The target is a nicotinamide-nucleotide amidohydrolase family protein from Pseudomonadota.

Target sequence: MTFDTRDLARQLGAELLQRHWRVGTAESCTGGMVAAAVTDIAGSSGWFDEGLVTYANSSKERLLQVSATLLSQYGAVSQPVVEAMVAGVLARGADLALATSGVAGPDGGTADKPVGTVWFAWGSTRGIHSEVQYFSGDRQAVRDQATIHALQGALEHLSKSTV

Starting binder sequence: GRREKIEAFFSYILSLLKKNEESGREFTSEDMHEVVEKFSGKFDDKELIRAEAYFIAKLKELKFSRDFRLRFYRVFQEVIDERKLRR

Predicted starting complex, target first:
């Protein structure tokens, strides 16, 4: 875990403890790296609920009840699917949900979704936000950047009034 | 706006849950399906997914059980699937 990810995870924990909230994660391309960054912080059991690595489409269906129709129509690396992953994490009991789904490479890219494409979503009673990022570098660089971005987005979701 | 539509839909669901509680009747998965299907036509796909996420989070905030929230979530997914097949 880099200094930036440890610092971001510590900040996230402080924000969640203030709200008496727990975060849950659903990770595809990041492979559990977000959950690892969170659990590296001592005391994270007080603000971390669970981390699911829903790598295969069938895992997204079984663990999060993501619609098979959404997966077939839009693909796993898409706005509707990553937002549905968040809905599933919230349904399981998290107060803040965060989801990642992307193409880390070196293979698996298409013209529409090149290597480095990662969709993110964050959700809570404040609403749901999603975005796509196009990271450069090799597989590990994409996964590292996605992990940082997921934590940053969680903080942004919590830190600003939506009104 | 979009937020107002989602909140109105949730308020309607809460009113039905209150009526069932007062009558002593269980709010079944079939009841949930009817309500969600009835209102689903007011939302495009993205709005419906966001409404779902909002509702699940609000139900937890209001202390509804995990089993109830999961049943409600599954109904949303069923409605989404049915809607896509009709297109």
């Amino acid at each position: 875990m880099t200094f930036d990810t440890r610092d971001l995870a510590r900040q996230l924990g402080a924000e969640l403890l203030q709200r008496h909230w727990r975060v849950g994660t659903a990770e595809s391309c990041t492979g559990g790296m977000v959950a690892a960054a969170v659990t590296d912080i001592a005391g994270s059991s007080g603000w971390f609920d669970e981390g699911l690595v829903t790598y295969a489409n069938s895992s997204k269906e079984r663990l999060l009840q993501v619609s098979a129709t959404l997966l077939s129509q839009y693909g796993a690396v898409s706005q509707p699917v990553v937002e549905a992953m968040v809905a599933g994490v919230l349904a399981r009991g998290a107060d803040l949900a965060l989801a990642t789904s992307g193409v880390a490479g070196p293979d698996g890219g298409t013209a529409d979704k090149p290597v480095g494409t990662v969709w993110f979503a964050w959700g809570s009673t404040r609403g749901i936000h999603s975005e796509v990022q196009y990271f450069s570098g090799d597989r590990q660089a994409v996964r590292d950047q996605a992990t940082i971005h997921a934590l940053q987005g969680a903080l942004e979701h919590l830190s600003k009034s939506t009104v | 706006g979009r937020r107002e539509k989602i909140e109105a839909f949730f308020s309607y669901i809460l009113s039905l849950l209150k009526k069932n509680e007062e009558s002593g009747r269980e709010f079944t998965s079939e009841d949930m399906h009817e309500v969600v299907e009835k209102f689903s036509g007011k939302f495009d796909d993205k709005e419906l997914i966001r409404a779902e996420a909002y509702f699940i989070a609000k139900l937890k905030e209001l202390k509804f059980s995990r089993d109830f929230r999961l049943r409600f979530y599954r109904v949303f997914q069923e409605v989404i699937d049915e809607r896509k097949l009709r297109r």

Every verdict on binding below comes from a computed interface score, and the structures are models too; nothing here was measured.

### Variant 1: A57L

The A57L mutation was predicted to compromise affinity for the target. A57 sits on the binder's third helix, where its small side chain lay against target S124 and T125. Leucine kept both contacts and added target L90, but neighboring binder residues A53 and I56 lost their contacts with A87 and L90. The likely problem is size: the bulkier side chain may have crowded its neighbors. The starting design remained the current lead.

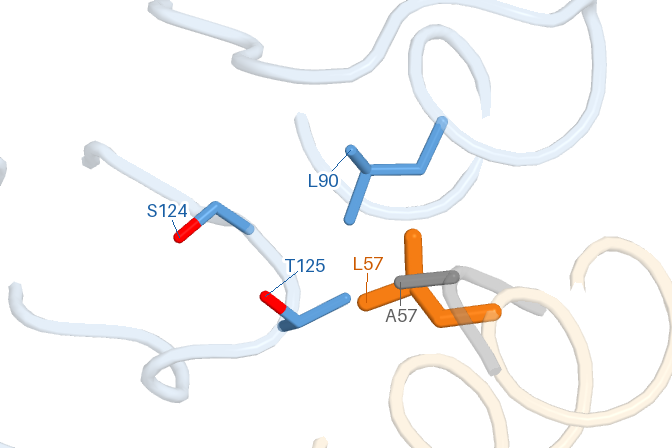
Close-up of A57L beside target residues L90, S124 and T125, with the old side chain gray, the new one orange and the target blue. Dashes in these pictures mark polar contacts in a single prediction; the discussion ignores those that don't recur across predictions.

### Variant 2: L14A with R66Q

Computed L14A and R66Q together vs. the current lead: positive for binding. L14, on the first helix, did not contact the target before or after the change. R66, on the fourth helix, hydrogen-bonded to the backbone of target R92 while holding its positive charge close to that arginine's own. Glutamine kept the hydrogen bond without the charge, so relief of repulsion is a plausible reason. The two mutations were never separated, however, so neither can claim the gain. Both were carried forward.

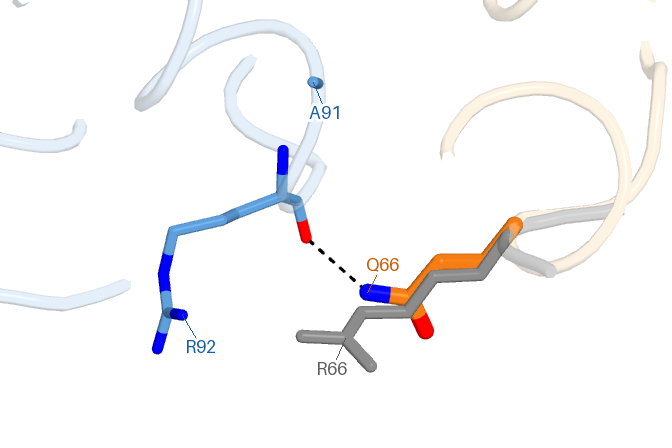
Close-up of R66Q beside target residues A91 and R92.

### Variant 3: L70I

Relative to the current lead, L70I was predicted to weaken the association with the target by a large margin. L70, on the binder's fourth helix, touched target A91, and isoleucine touched it too. Binder Y73 even gained backbone hydrogen bonds to Q65 and A84, while I49 lost its contact with A84. These contacts do not account for so large a drop. Isoleucine branches closer to the backbone than leucine, so a poorer fit is possible. The lead stood.

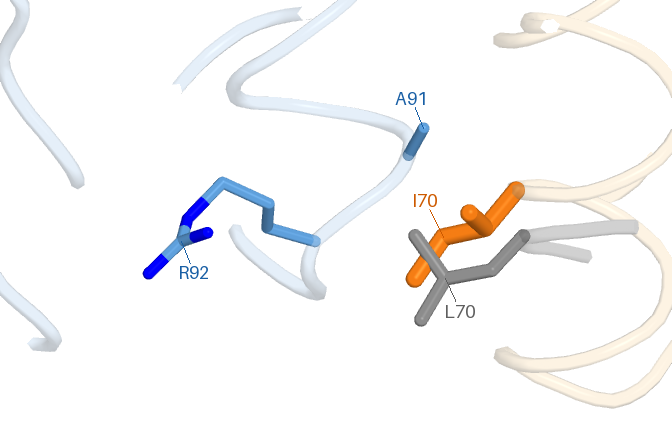
Close-up of L70I beside target residues A91 and R92.

### Variant 4: R50H with D81Q

The paired R50H and D81Q mutations were predicted to compromise affinity for the target severely. On helix three, R50 formed a salt bridge with target E83 and lay against I128; histidine kept I128, with a hydrogen bond to its backbone, but lost E83. On helix four, D81 hydrogen-bonded to target S67 and T69, whereas glutamine only rested against T69. Losing a charge pair and hydrogen bonds together could explain the drop, but the pair cannot be split. Neither mutation was kept.

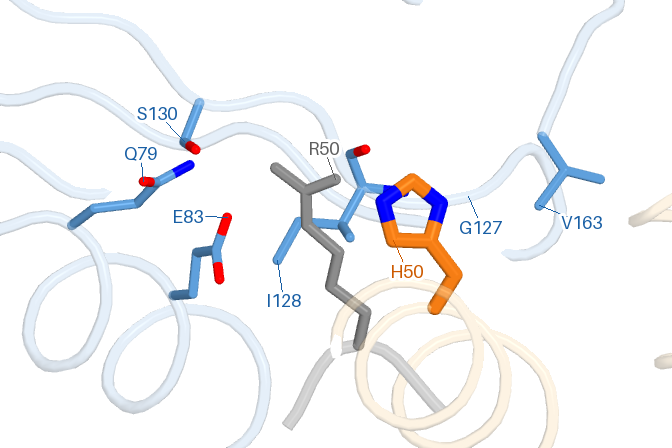
Close-up of R50H beside target residues Q79, E83, G127, I128, S130 and V163.

### Variant 5: K46L

Computed K46L vs. the current lead: positive for binding. K46 lies near the start of helix three, where the lysine touched target Q79 and P80. Leucine stayed on Q79 and exchanged P80 for E83. That swap alone hardly explains a gain, and A57 and K58 each lost a contact elsewhere. One possibility is that an uncharged side chain is easier to bury here than a charged one. K46L joined L14A and R66Q in the lead.

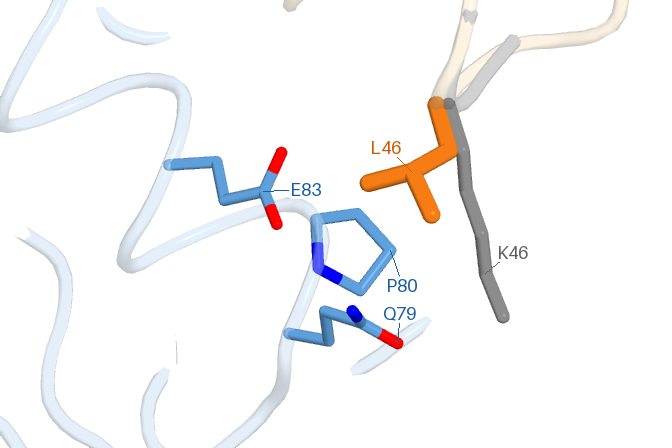
Close-up of K46L beside target residues Q79, P80 and E83.

### Variant 6: Y73W

Relative to the current lead, Y73W was predicted to weaken the association with the target. Y73, in the middle of helix four, reached across target L64, Q65, A87, G88 and A91, and hydrogen-bonded to the backbone of L64, Q65 and A84. Tryptophan, also aromatic, kept most of the surface contacts but lost A87 and all three hydrogen bonds. Its larger ring system may simply suit this spot less well. Tyrosine stayed.

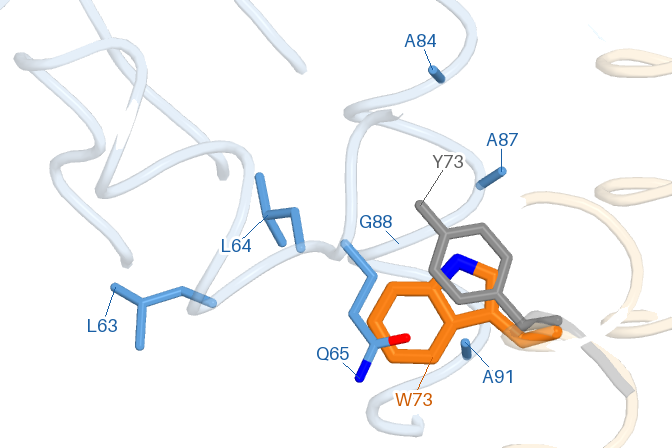
Close-up of Y73W beside target residues L63, L64, Q65, A84, A87, G88 and A91.

### Variant 7: A53M with Y73I

The combined A53M and Y73I mutations were predicted to compromise affinity for the target. On helix three, A53 touched only target A87; methionine reached L90, G127 and I128 as well. On helix four, isoleucine at 73 held on to A87 and A91 but gave up the tyrosine's hydrogen bonds and its contacts with L64, Q65 and G88. The new methionine contacts evidently did not make up the difference, though which mutation did the harm is unresolved. Neither was adopted.

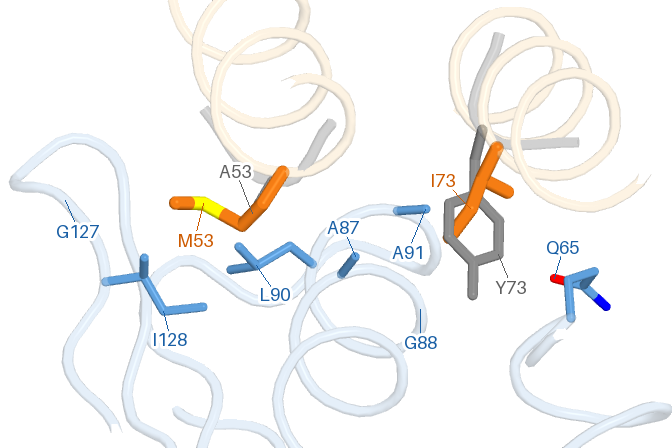
Close-up of A53M and Y73I beside target residues Q65, A87, G88, L90, A91, G127 and I128.

### Variant 8: R50N with K60E

Computed R50N and K60E together vs. the current lead: strongly negative for binding. Both residues belong to helix three, and both formed salt bridges, R50 with target E83 and K60 with target D95. Asparagine has no charge to offer E83, and glutamate would set a negative charge near D95. The model gave no reliable placement for the altered complex, so its new contacts cannot be described. Lost charge pairing is a reasonable inference, with the blame shared. The lead was unchanged.

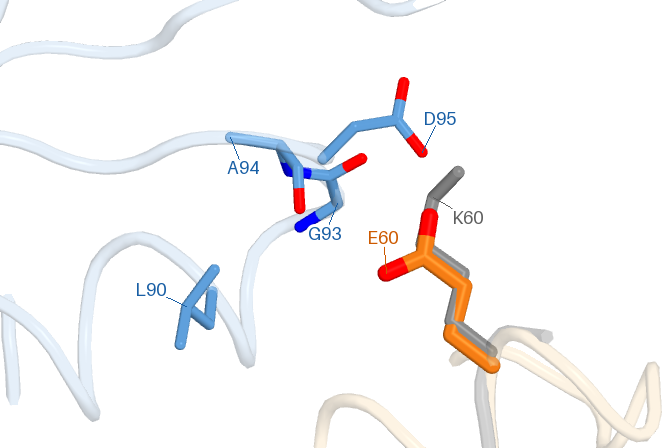
K60E, laid onto the earlier design's pose, beside target residues L90, G93, A94 and D95.

### Variant 9: Y73V

Relative to the current lead, Y73V was not predicted to alter the association with the target appreciably. Valine retained only target Q65 and A91, losing the tyrosine's hydrogen bonds and its contacts with L64, A87 and G88. Elsewhere, binder A53 gained I128 and Q66 gained R92, while R50 lost I128. Why so much lost contact cost so little is not clear from the model, but it warns against judging a residue by counting its contacts. With no gain to bank, tyrosine remained.

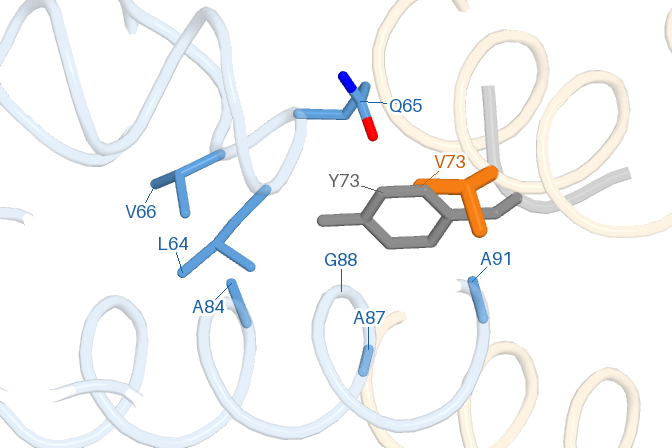
Close-up of Y73V beside target residues L64, Q65, V66, A84, A87, G88 and A91.

### Variant 10: K58Q

The K58Q mutation was predicted to boost affinity for the target. K58, on helix three, made only slight contact with target T125. Glutamine settled against T125 and hydrogen-bonded to its backbone. The likely reason is that a neutral, polar side chain can meet the exposed backbone here without bringing a charge. K58Q was carried forward, giving a lead with L14A, R66Q, K46L and K58Q.

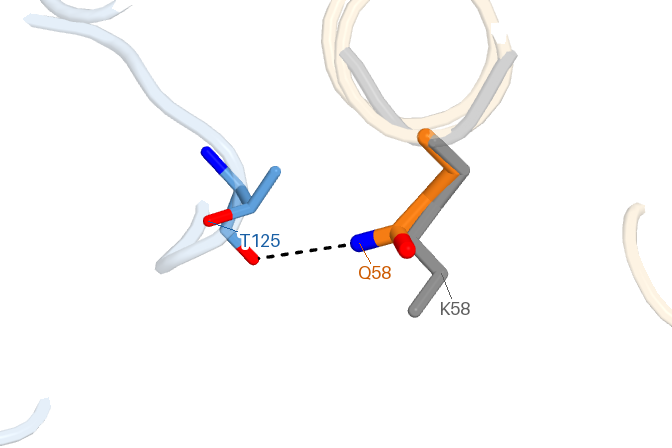
Close-up of K58Q beside target residue T125.

### Variant 11: R74H

Computed R74H vs. the current lead: negative for binding. R74, on helix four, hydrogen-bonded to target Q65. Histidine left only a slight contact there, and D81 lost its contact with T69, although K60 gained a hydrogen bond to the backbone of G93. Histidine is shorter than arginine, which may be why the link to Q65 was lost. Arginine was retained.

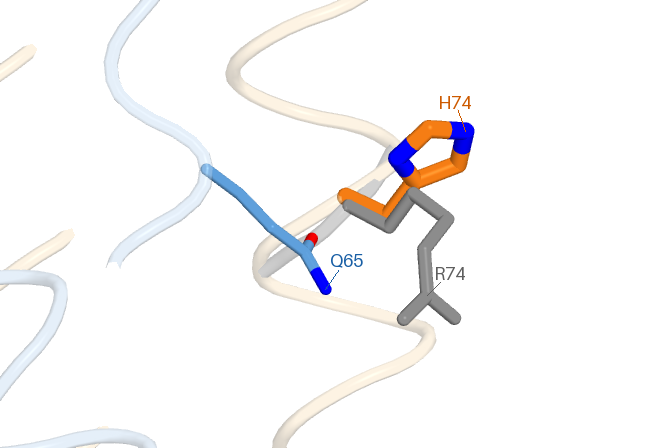
Close-up of R74H beside target residue Q65.

### Variant 12: A53G

Relative to the current lead, A53G was predicted to weaken the association with the target. The alanine's methyl group rested on target A87; glycine, which has no side chain to offer, left only faint contacts with A87, L90 and I128. Glycine also tends to loosen helices, so either effect could contribute. Alanine stayed in the lead.

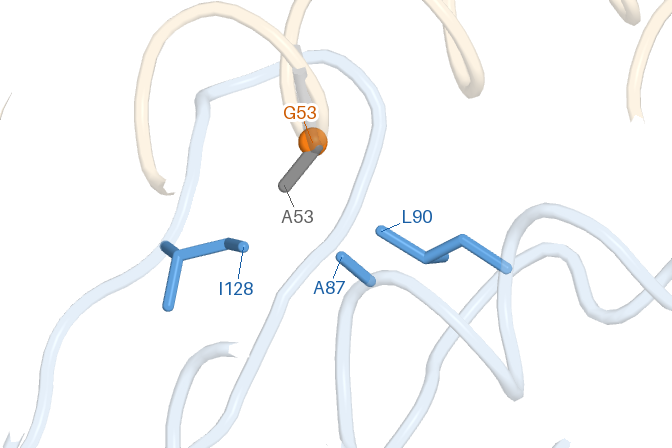
Close-up of A53G beside target residues A87, L90 and I128.

### Variant 13: K84E with R87V

The K84E and R87V mutations together were predicted to compromise affinity for the target. K84, near the end of helix four, touched target T69 and hydrogen-bonded to its backbone; glutamate lost both. R87, at the binder's very end, had only a faint contact with target Q73, and valine had none. The loss at K84 is the more visible one, but the variant does not isolate it. Neither mutation was kept.

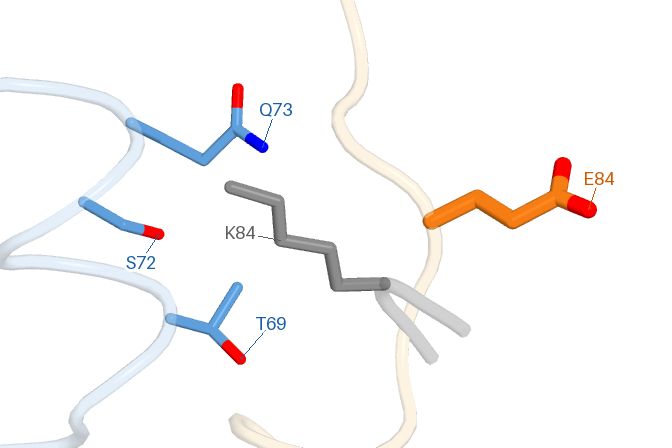
Close-up of K84E beside target residues T69, S72 and Q73.

### Variant 14: Q66E

Computed Q66E vs. the current lead: negative for binding. Q66 hydrogen-bonded to the backbone of target R92, and glutamate lost that bond, keeping only a marginal contact. An opposite charge near an arginine might sound attractive, yet no salt bridge appeared in the model. The lost hydrogen bond is the simplest explanation. Glutamine remained.

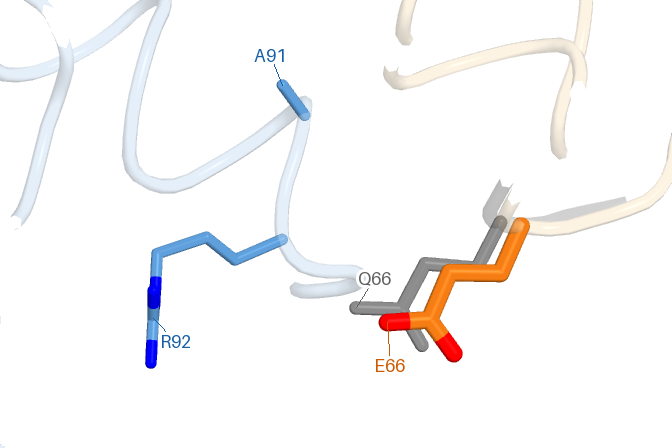
Close-up of Q66E beside target residues A91 and R92.

### Variant 15: I80K

Relative to the current lead, I80K was predicted to weaken the association with the target. I80, on helix four, lay against target L70, one nonpolar side chain on another. Lysine left little of that contact, and Y73 and D81 lost contacts with L64 and T69. A charged side chain is probably a poor partner for a leucine. The lead kept isoleucine.

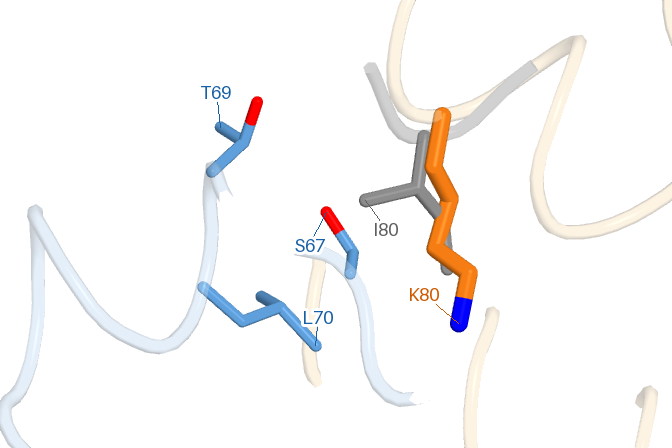
Close-up of I80K beside target residues S67, T69 and L70.

### Variant 16: I13L with I56A

The I13L and I56A mutations together were predicted to compromise affinity for the target. I13, on helix one, made no target contact in either form. I56, on helix three, touched target L90 and A91, and alanine still did. Alanine offers less nonpolar surface, which may matter, but Q58 also lost its contacts with T125, and the two mutations were not tested apart. Neither was adopted.

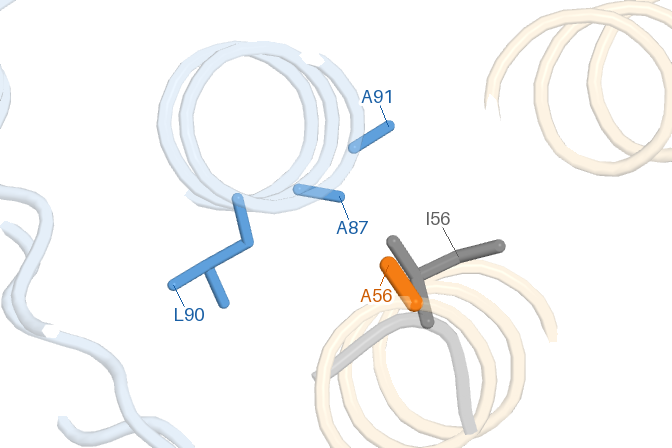
Close-up of I56A beside target residues A87, L90 and A91.

### Variant 17: K60M

Computed K60M vs. the current lead: strongly negative for binding. K60, near the end of helix three, touched target G93 and formed a salt bridge with D95. Methionine still touched D95 but could not pair with its charge, and Q58 lost its hydrogen bond to T125. Loss of the salt bridge is the likeliest reason. Lysine stayed.

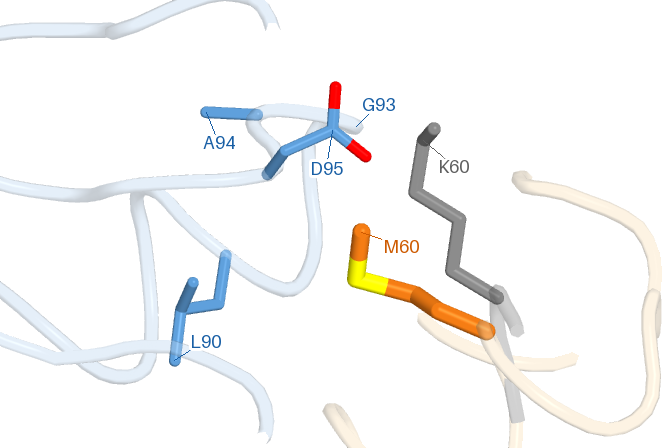
Close-up of K60M beside target residues L90, G93, A94 and D95.

### The final design

The best design overall was the lead set by K58Q, carrying L14A, R66Q, K46L and K58Q. It was predicted to bind far better than the starting design.

Final binder sequence: GRREKIEAFFSYIASLLKKNEESGREFTSEDMHEVVEKFSGKFDDLELIRAEAYFIAQLKELKFSQDFRLRFYRVFQEVIDERKLRR

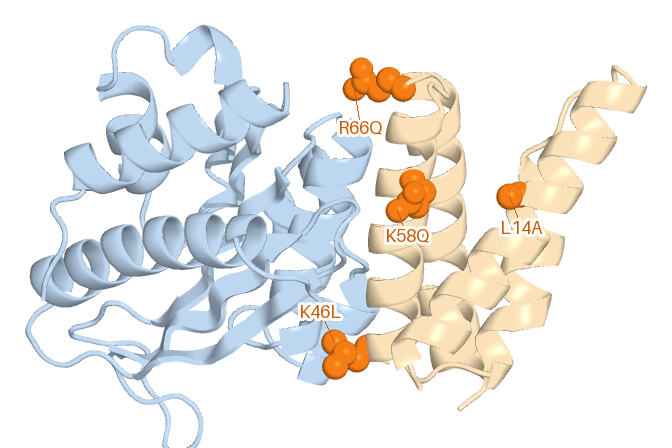
The whole final complex, with the target pale blue, the binder pale orange and the side chains that differ from the start shown as orange spheres.

### What this target wants from a binder

The predictions favor two binder helices, the third and fourth, laid against the target's helical surface and nearby loops. On helix three, position 60 wants a positive charge for target D95: K60M alone was strongly unfavorable. R50 probably plays a similar role with E83, though it was changed only alongside other residues. Position 58 favors neutral glutamine at T125, and position 46 favors leucine over lysine. Positions 53 and 57 favor alanine; glycine at 53 and leucine at 57 both scored worse.

On helix four, leucine at 70 and isoleucine at 80 are favored against A91 and L70 of the target. Position 66 favors neutral glutamine near R92: glutamate scored worse, while the gain over arginine came together with L14A. Arginine at 74 is favored for reaching Q65. Lysine at 84 and aspartate at 81 look useful near T69, but neither was tested alone. Position 73 is more tolerant than its many contacts suggest, since valine matched tyrosine while tryptophan did not.

What to avoid, on these predictions, is removing the charge that faces D95, putting a charge against the target's L70, or adding bulk where a small residue already fits.